Researcher: The target is Large ribosomal subunit protein uL11 C-terminal domain-containing protein: MPVIVTVDTDTKDFKVEIGTPTVAALIAKETGIEKGSKMPGKEMAGDISFDSLVKVARLKMPSLKVKSLKSAVKTVIGTCVSMGISIDGKNPKEVLAEIDSGKYDDYLEKAT

The starting nanobody, numbered sequentially along its chain, is: QVQLQESGGGLVQAGGSLRLSCAASGRSLSDLIMGWYRQAPGKEREFVATISTDGWAGYADSVKGRFTISRDNAKNTVYLQMNSLKPEDTAVYYCAAVLSGSGRPFRSPGSYDYWGQGTQVTVSS

A model of the two together, with the target as the first chain:
């Protein structure tokens, strides 16, 4: 969990907040892979369902500062590529291409 | 509900090749993430290779460049082509499977719900 420390240099006050987990940490939680794997992004390490991937995307939308769920999903898929995570058993690069072609547009509109 | 049957094991000289097969029944291979594990006497079961439903593969470092996992969906069968075999490759080889979308790490044997009975591979020096 990231920790955000905010310091007001004028008043010398500080504030400690627990930020949202990173995309990578959320994917690791959803797939059960160990953080700090020796093989991130180079070999297939785990699998996530598309529904869980969309859940991660929704949680991270405020932090990602994107305008649509589709854009957030694409960002999370990019992290799956680097982590070696298949999506419903498919290569994440293939799923990314399918999203770009509009295959998931109806699903993503309903999930918004 | 998924049954897995390995075949193709045997005795081979070092430097030789074998191809293992894993026939699946009860479920289409298109729904399954498949893997190969091996276990030598006195050792824990060791990850060898995994393959996604669409053919994306991953390998243990000890077998990269020598072993190739592949799938034939029409025959509902996964293969492990083992080249340049070494005595250290001697083990019982197990086929494993889990449904796609299960949210599991592939390099842990606990992630797989279905297992074959194993086929012995012995590499003589």
């Amino acid at each position: 969990m990231p920790v955000i420390v905010t310091v007001d240099t004028d008043t010398k006050d500080f504030k400690v907040e627990i930020g949202t987990p990173t995309v990578a940490a959320l994917i690791a939680k959803e797939t059960g892979i160990e953080k700090g794997s020796k093989m991130p992004g180079k070999e297939m390490a785990g699998d996530i369902s598309f529904d869980s991937l969309v859940k991660v995307a929704r949680l991270k939308m405020p932090s990602l500062k994107v305008k649509s769920l589709k854009s957030a999903v694409k960002t999370v898929i990019g992290t799956c590529v680097s982590m070696g995570i298949s999506i419903d058993g498919k290569n994440p690069k293939e799923v990314l291409a399918e999203i770009d072609s509009g295959k998931y547009d109806d699903y993503l509109e309903k999930a918004t | 509900q998924v049954q897995l049957q390995e075949s193709g094991g045997g005795l081979v000289q070092a430097g030789g090749s074998l191809r293992l097969s894993c026939a699946a029944s009860g479920r289409s291979l298109s729904d399954l993430i498949m893997g190969w594990y091996r276990q030598a006497p006195g050792k824990e079961r060791e990850f060898v290779a995994t393959i996604s439903t669409d053919g994306w593969a991953g390998y243990a470092d000890s077998v990269k460049g020598r072993f190739t996992i592949s799938r034939d969906n029409a025959k509902n069968t996964v293969y492990l082509q083992m080249n340049s075999l070494k005595p250290e490759d001697t083990a019982v080889y197990y086929c494993a499977a889990v449904l796609s979308g299960s949210g599991r790490p592939f390099r842990s044997p606990g992630s797989y719900d279905y297992w074959g009975q194993g086929t012995q591979v012995t590499v003589s020096s």

Modeller: All structures and binding effects here are computational predictions, with no experimental measurements behind them.

Researcher: What does histidine in place of Phe106, in the binder's CDR3, do?

Modeller: Predicted affinity is about the same, so Phe106 stays. Histidine keeps the backbone hydrogen bond with target Ala45 and lies against Met44, Gly46 and Asp47. It gives up packing with Ala45, apparently at little cost.

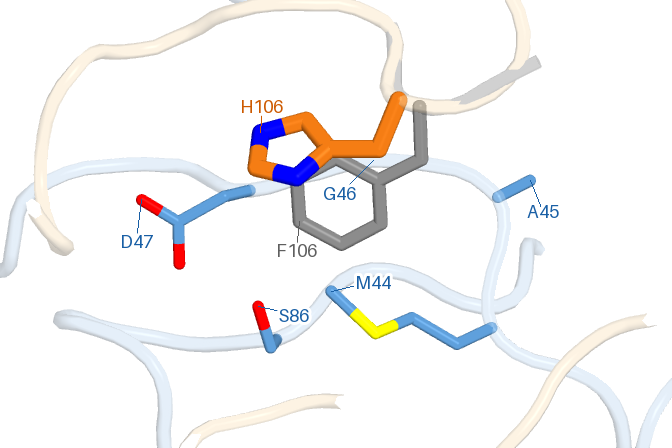
Histidine (orange) in place of Phe106 (gray), with target Met44, Ala45, Gly46 and Asp47 in blue. Each close-up shows one of several predicted models, with close polar atoms joined by dashes; the text goes by what most predictions agree on, which may be fewer bonds.

Researcher: And tryptophan in place of Arg104, in the same loop?

Modeller: Computed binding goes down sharply. Arg104 pairs its backbone with that of target Asp47, whereas the variant has no reliable placement. The rigid indole may not fit where the chains run so close.

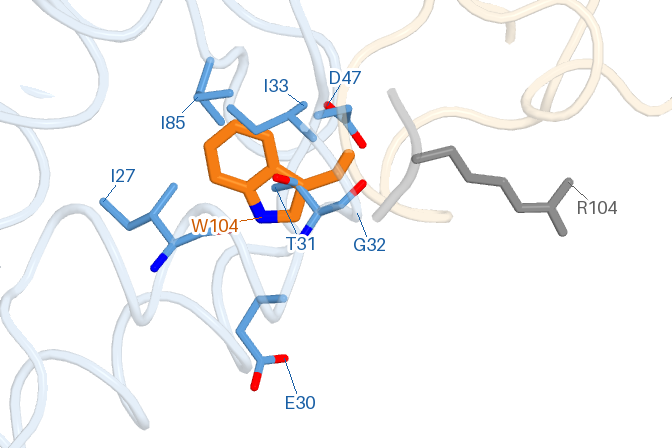
Tryptophan in place of Arg104, overlaid on the earlier pose near target Thr31, Gly32 and Asp47.

Researcher: What about tyrosine in place of Ser52, in the binder's CDR2?

Modeller: It is strongly disfavored by the calculation. The small serine rests against target Met44, and with tyrosine the binding geometry becomes uncertain. There is probably too little room for a ring.

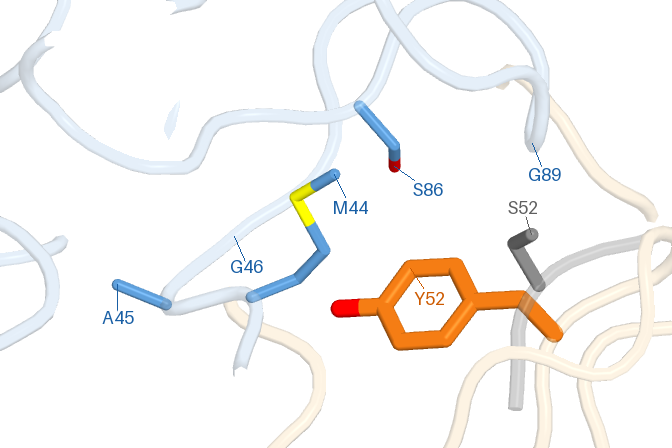
Tyrosine in place of binder Ser52, near target Met44, Ser86 and Gly89.

Researcher: How does glycine in place of Phe106 fare?

Modeller: Predicted affinity is lower. Glycine removes the side chain that covers the target from Met44 to Asp47, and no dependable pose emerges. Lost packing and a floppier CDR3 could both contribute.

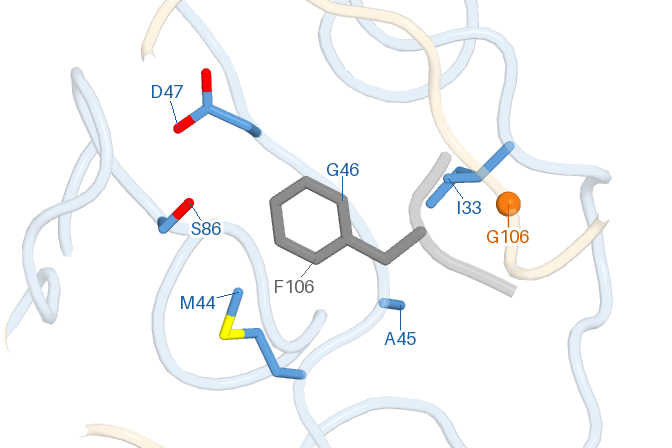
Glycine in place of Phe106, overlaid on the earlier pose beside target Met44 to Asp47.

Researcher: What happens with tyrosine in place of Gly101, in CDR3?

Modeller: The modelled interface deteriorates. The glycine backbone hydrogen-bonds to target Asp47, but the variant cannot be placed with confidence. The loop may need glycine's small size or unusual backbone freedom.

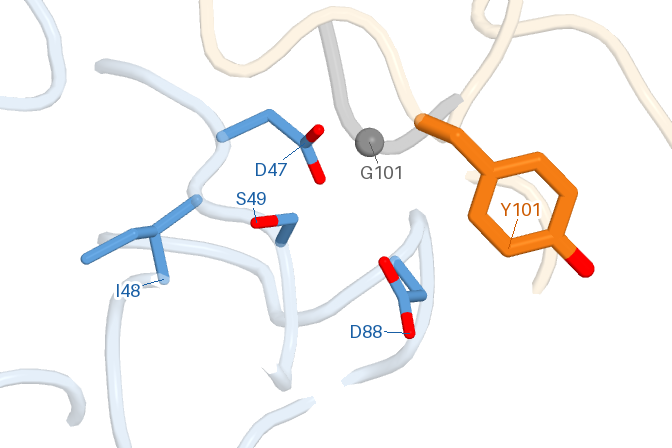
Tyrosine in place of Gly101, overlaid on the earlier pose near target Asp47, Ser49 and Asp88.

Researcher: And next door, arginine in place of Ser100?

Modeller: Computed binding goes up, and Arg100 joins the working design. Both residues touch target Asp88. A positive charge near that carboxylate plausibly helps, although no salt bridge is predicted.

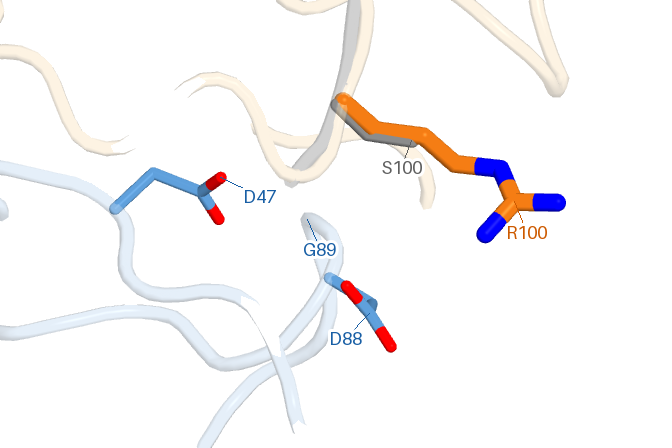
Arginine in place of Ser100, with target Asp47, Asp88 and Gly89.

Researcher: What does asparagine in place of Asp54 do in CDR2?

Modeller: Predicted affinity is much lower. Asp54 lies against target Lys90 and hydrogen-bonds to the backbone of Asn91, while the variant's pose is unresolved. Since asparagine is similar in size, the negative charge seems to matter.

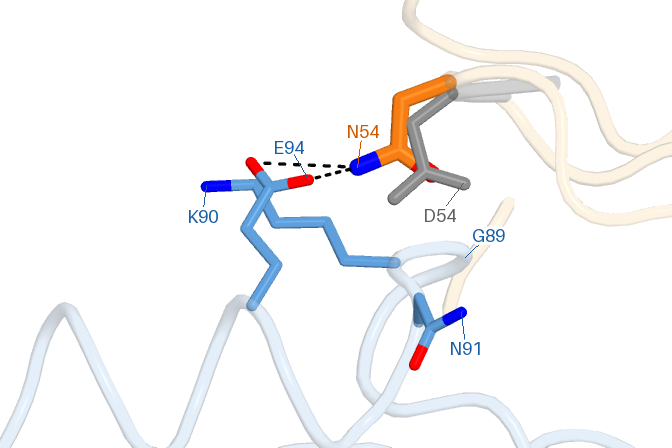
Asparagine in place of Asp54, with target Lys90, Asn91 and Glu94.

Researcher: How about tryptophan in place of the binder's Ser52?

Modeller: The modelled interface deteriorates badly. As with tyrosine, no trustworthy arrangement replaces serine's contact with target Met44, which again suggests a cramped site.

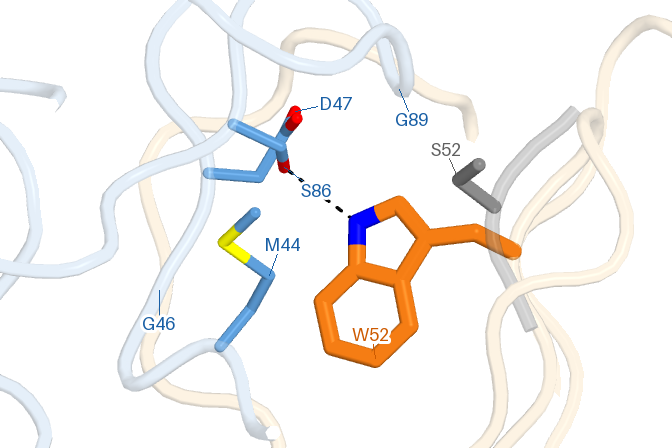
Tryptophan in place of binder Ser52, near target Met44, Gly46 and Ser86.

Researcher: And lysine in place of Gly58, also in CDR2?

Modeller: Computed binding goes down steeply. Glycine only grazes target Glu43 and Met44, and the lysine variant has no well-defined pose. Crowding or backbone strain may outweigh any attraction to the glutamate.

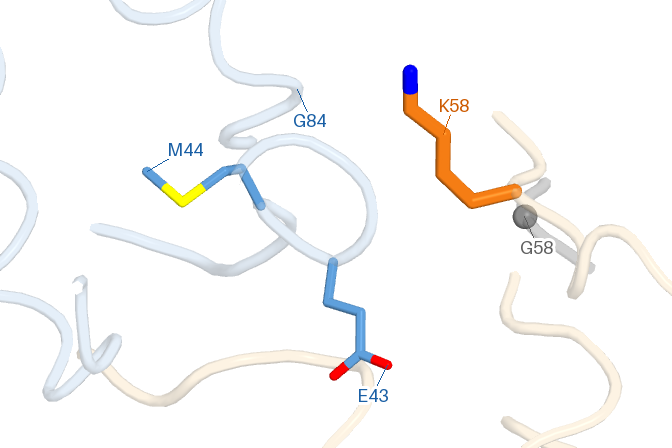
Lysine in place of Gly58, with target Glu43, Met44 and Gly84.

Researcher: What comes of aspartate in place of Leu99, in CDR3?

Modeller: Predicted affinity is essentially unchanged, and Leu99 stays. Neither residue makes a lasting contact with the target, which probably explains the tolerance.

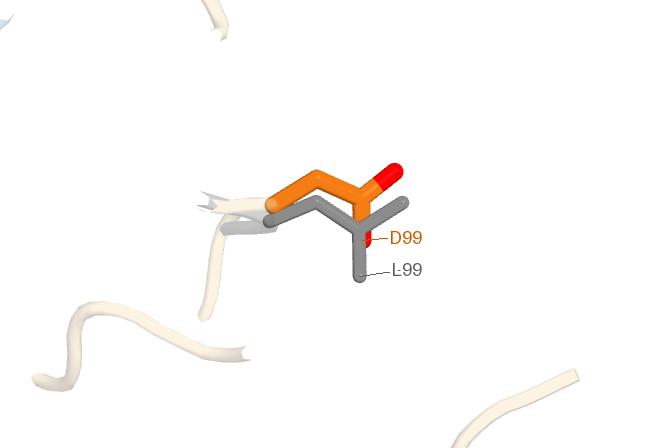
Aspartate in place of Leu99, with no target residue close enough to draw.

Researcher: What about asparagine in place of Gly103, further along that loop?

Modeller: The modelled interface improves, so Asn103 is carried forward. It keeps the backbone pairing with target Asp47 and adds hydrogen bonds to the target's Ser49 backbone and Ser52. These seem to outweigh the loss of a bond between binder Tyr59 and target Glu43.

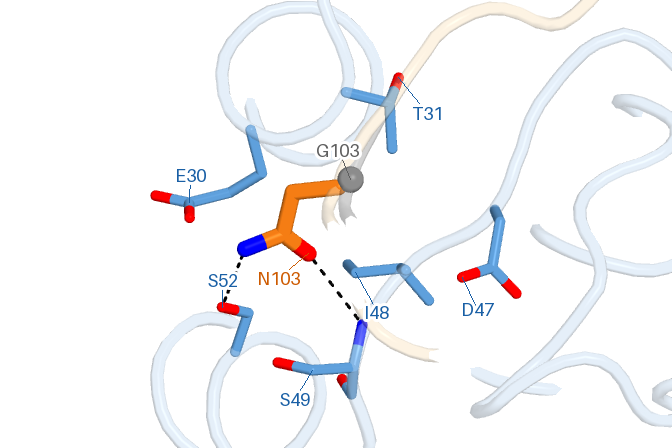
Asparagine in place of Gly103, with target Asp47, Ser49 and Ser52.

Researcher: And tyrosine in place of that Asn103?

Modeller: This substitution is heavily disfavored by the calculation. The amide suited to target Ser49 and Ser52 is gone, and the complex cannot be modelled reliably. Tyrosine is probably too bulky for this polar spot.

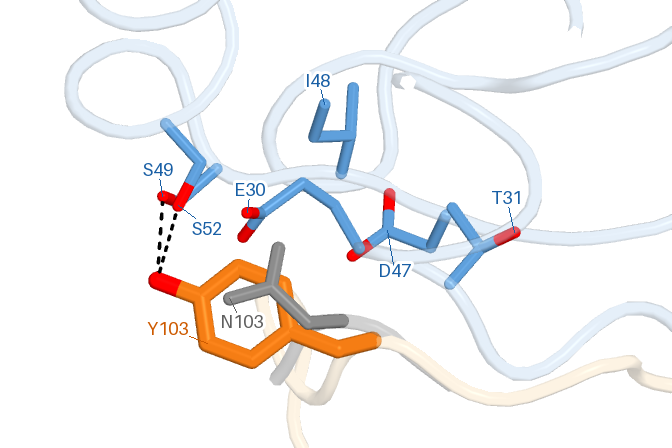
Tyrosine in place of Asn103, near target Asp47, Ser49 and Ser52.

Researcher: How does tyrosine in place of Trp56 fare in CDR2?

Modeller: Computed binding holds about level, and Trp56 remains. Tyrosine still meets target Met44, Gly84, Asn91 and Pro92, trading Ile85 and Ser86 for Lys42 and Glu43. Binder Tyr59 also regains its bond, and binder Arg107 touches target Met39. Either aromatic appears able to cover this patch.

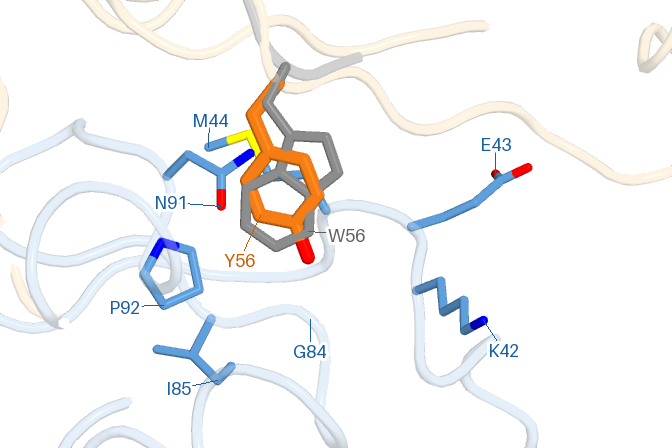
Tyrosine in place of Trp56, with target Met44, Gly84, Asn91 and Pro92.

Researcher: What does phenylalanine in place of Ile33 do in the binder's CDR1?

Modeller: Predicted affinity is far lower. The ring keeps isoleucine's contacts with target Asp47 and Gly89 and adds Met44 and Ser86, while binder Asp54 stops packing against target Asn91. The extra bulk may displace CDR2, but the contacts alone do not explain so large a drop.

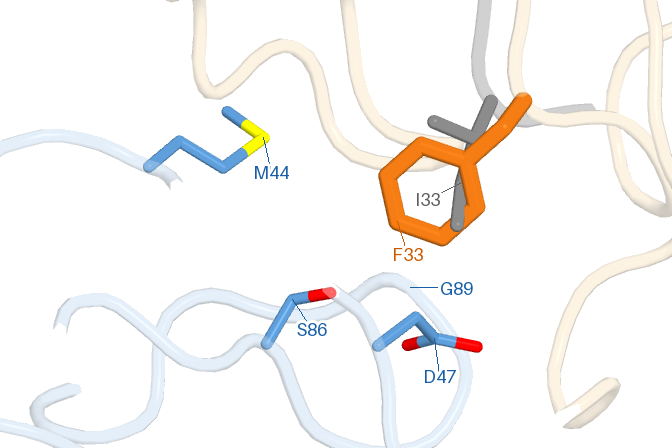
Phenylalanine in place of binder Ile33, with target Met44, Asp47, Ser86 and Gly89.

Researcher: And lysine in place of Asp54?

Modeller: Computed binding goes down. Lysine still touches target Lys90, now pairing like charges, but loses both packing and hydrogen bonding with Asn91. Binder Thr53 loses packing with target Gly89, though binder Asn103 gains some with target Ile48. This trial also suggests a preference for aspartate, but the contacts do not explain why lysine costs less than asparagine.

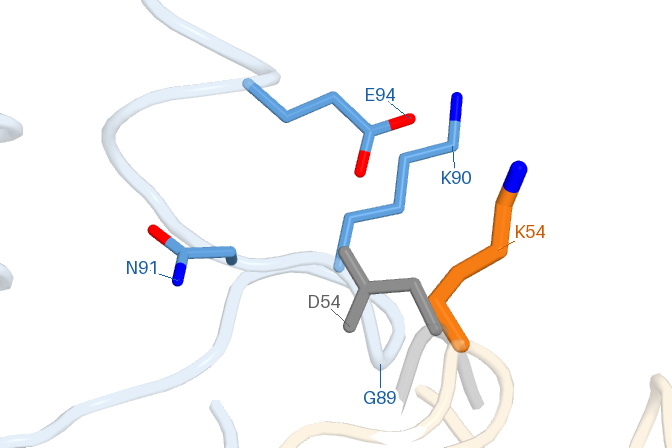
Lysine in place of Asp54, with target Gly89, Lys90 and Asn91.

Researcher: What happens with serine in place of Asn103?

Modeller: It is disfavored by the calculation. Serine keeps the bond to the backbone of target Ser49 but loses those to target Ser52 and Asp47, perhaps because it is too short to bridge the site. Contacts gained by binder Tyr59 and Arg107 apparently do not compensate.

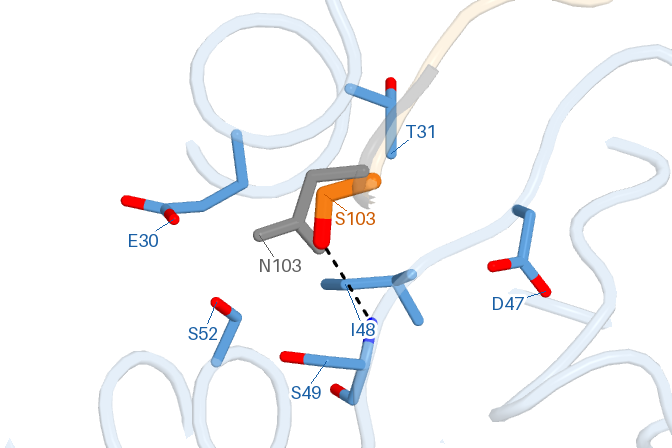
Serine in place of Asn103, with target Asp47, Ser49 and Ser52.

Researcher: How about histidine in place of Gly101?

Modeller: The modelled interface deteriorates greatly. The backbone bond to target Asp47 survives, histidine reaches target Asp88, and binder Tyr59 regains its bond, so the contacts do not account for the loss. Taken with tyrosine, it suggests that a large side chain strains this turn.

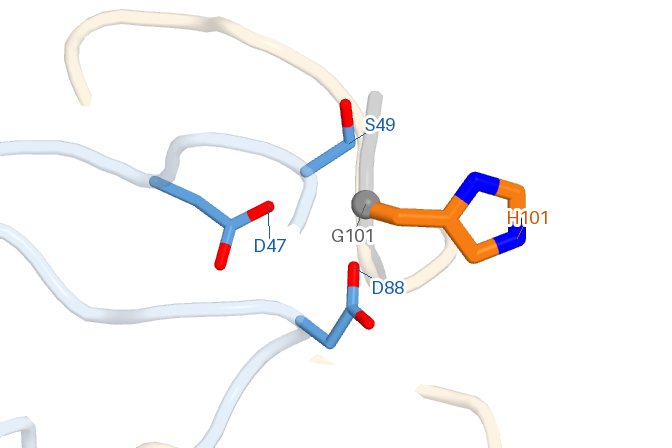
Histidine in place of Gly101, with target Asp47, Ser49 and Asp88.

Researcher: And leucine in place of Phe106?

Modeller: Predicted affinity is higher, and Leu106 enters the working design. It preserves the packing along target Met44 to Asp47 and the backbone bond with Ala45. Binder Arg107 now hydrogen-bonds to the target's Met44 backbone and touches Ala45, while binder Tyr59 bonds to target Glu43 again. The smaller hydrophobic side chain may let its neighbors settle closer.

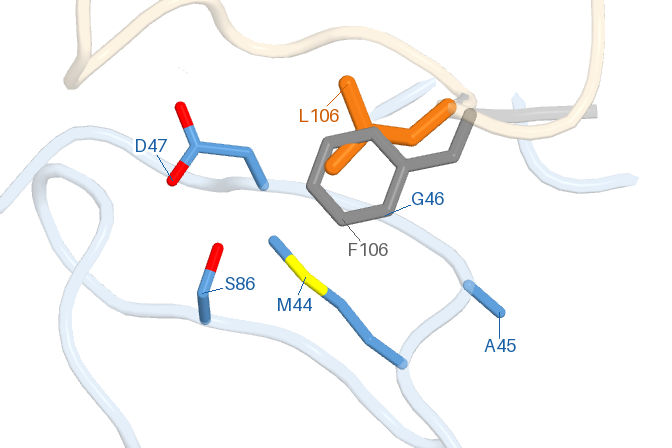
Leucine in place of Phe106, with target Met44, Ala45, Gly46 and Asp47.

Researcher: Which design comes out best overall?

Modeller: The one carrying Arg100, Asn103 and Leu106, whose predicted affinity is far higher than the starting design's: QVQLQESGGGLVQAGGSLRLSCAASGRSLSDLIMGWYRQAPGKEREFVATISTDGWAGYADSVKGRFTISRDNAKNTVYLQMNSLKPEDTAVYYCAAVLRGSNRPLRSPGSYDYWGQGTQVTVSS

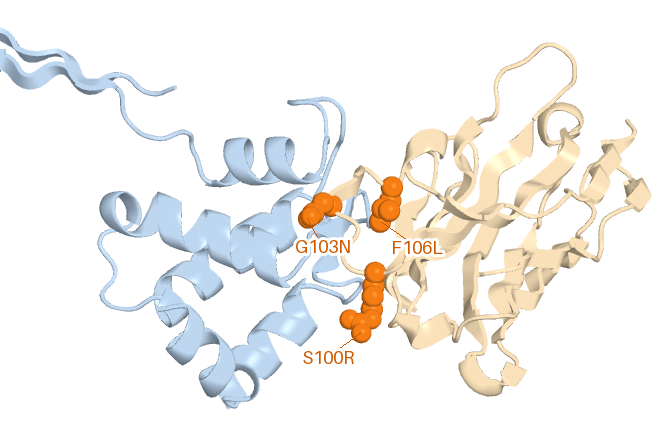
The whole final complex, target pale blue and binder pale orange, with side chains that differ from the start as orange spheres.

Researcher: What does this target want from a binder?

Modeller: The predictions favor a CDR3 whose backbone hydrogen-bonds to target Ala45 and Asp47. On that loop, they prefer arginine at 100 beside target Asp88, asparagine at 103 for target Ser49 and Ser52, and a medium-sized hydrophobic residue at 106.

Around target Met44, the favored binder has isoleucine at 33, a small residue at 52 and an aromatic at 56. Its Thr53 hydrogen-bonds to target Gly89, its acidic Asp54 meets target Lys90 and Asn91, and its Lys64 and Arg107 form salt bridges with target Glu43.

The calculations argue against rings at binder positions 33, 52, 101, 103 and 104, lysine at 58, replacing Asp54, and trimming 103 to serine or 106 to glycine. Additional contacts alone do not ensure higher predicted affinity, and side chains that suit the available space appear to matter more.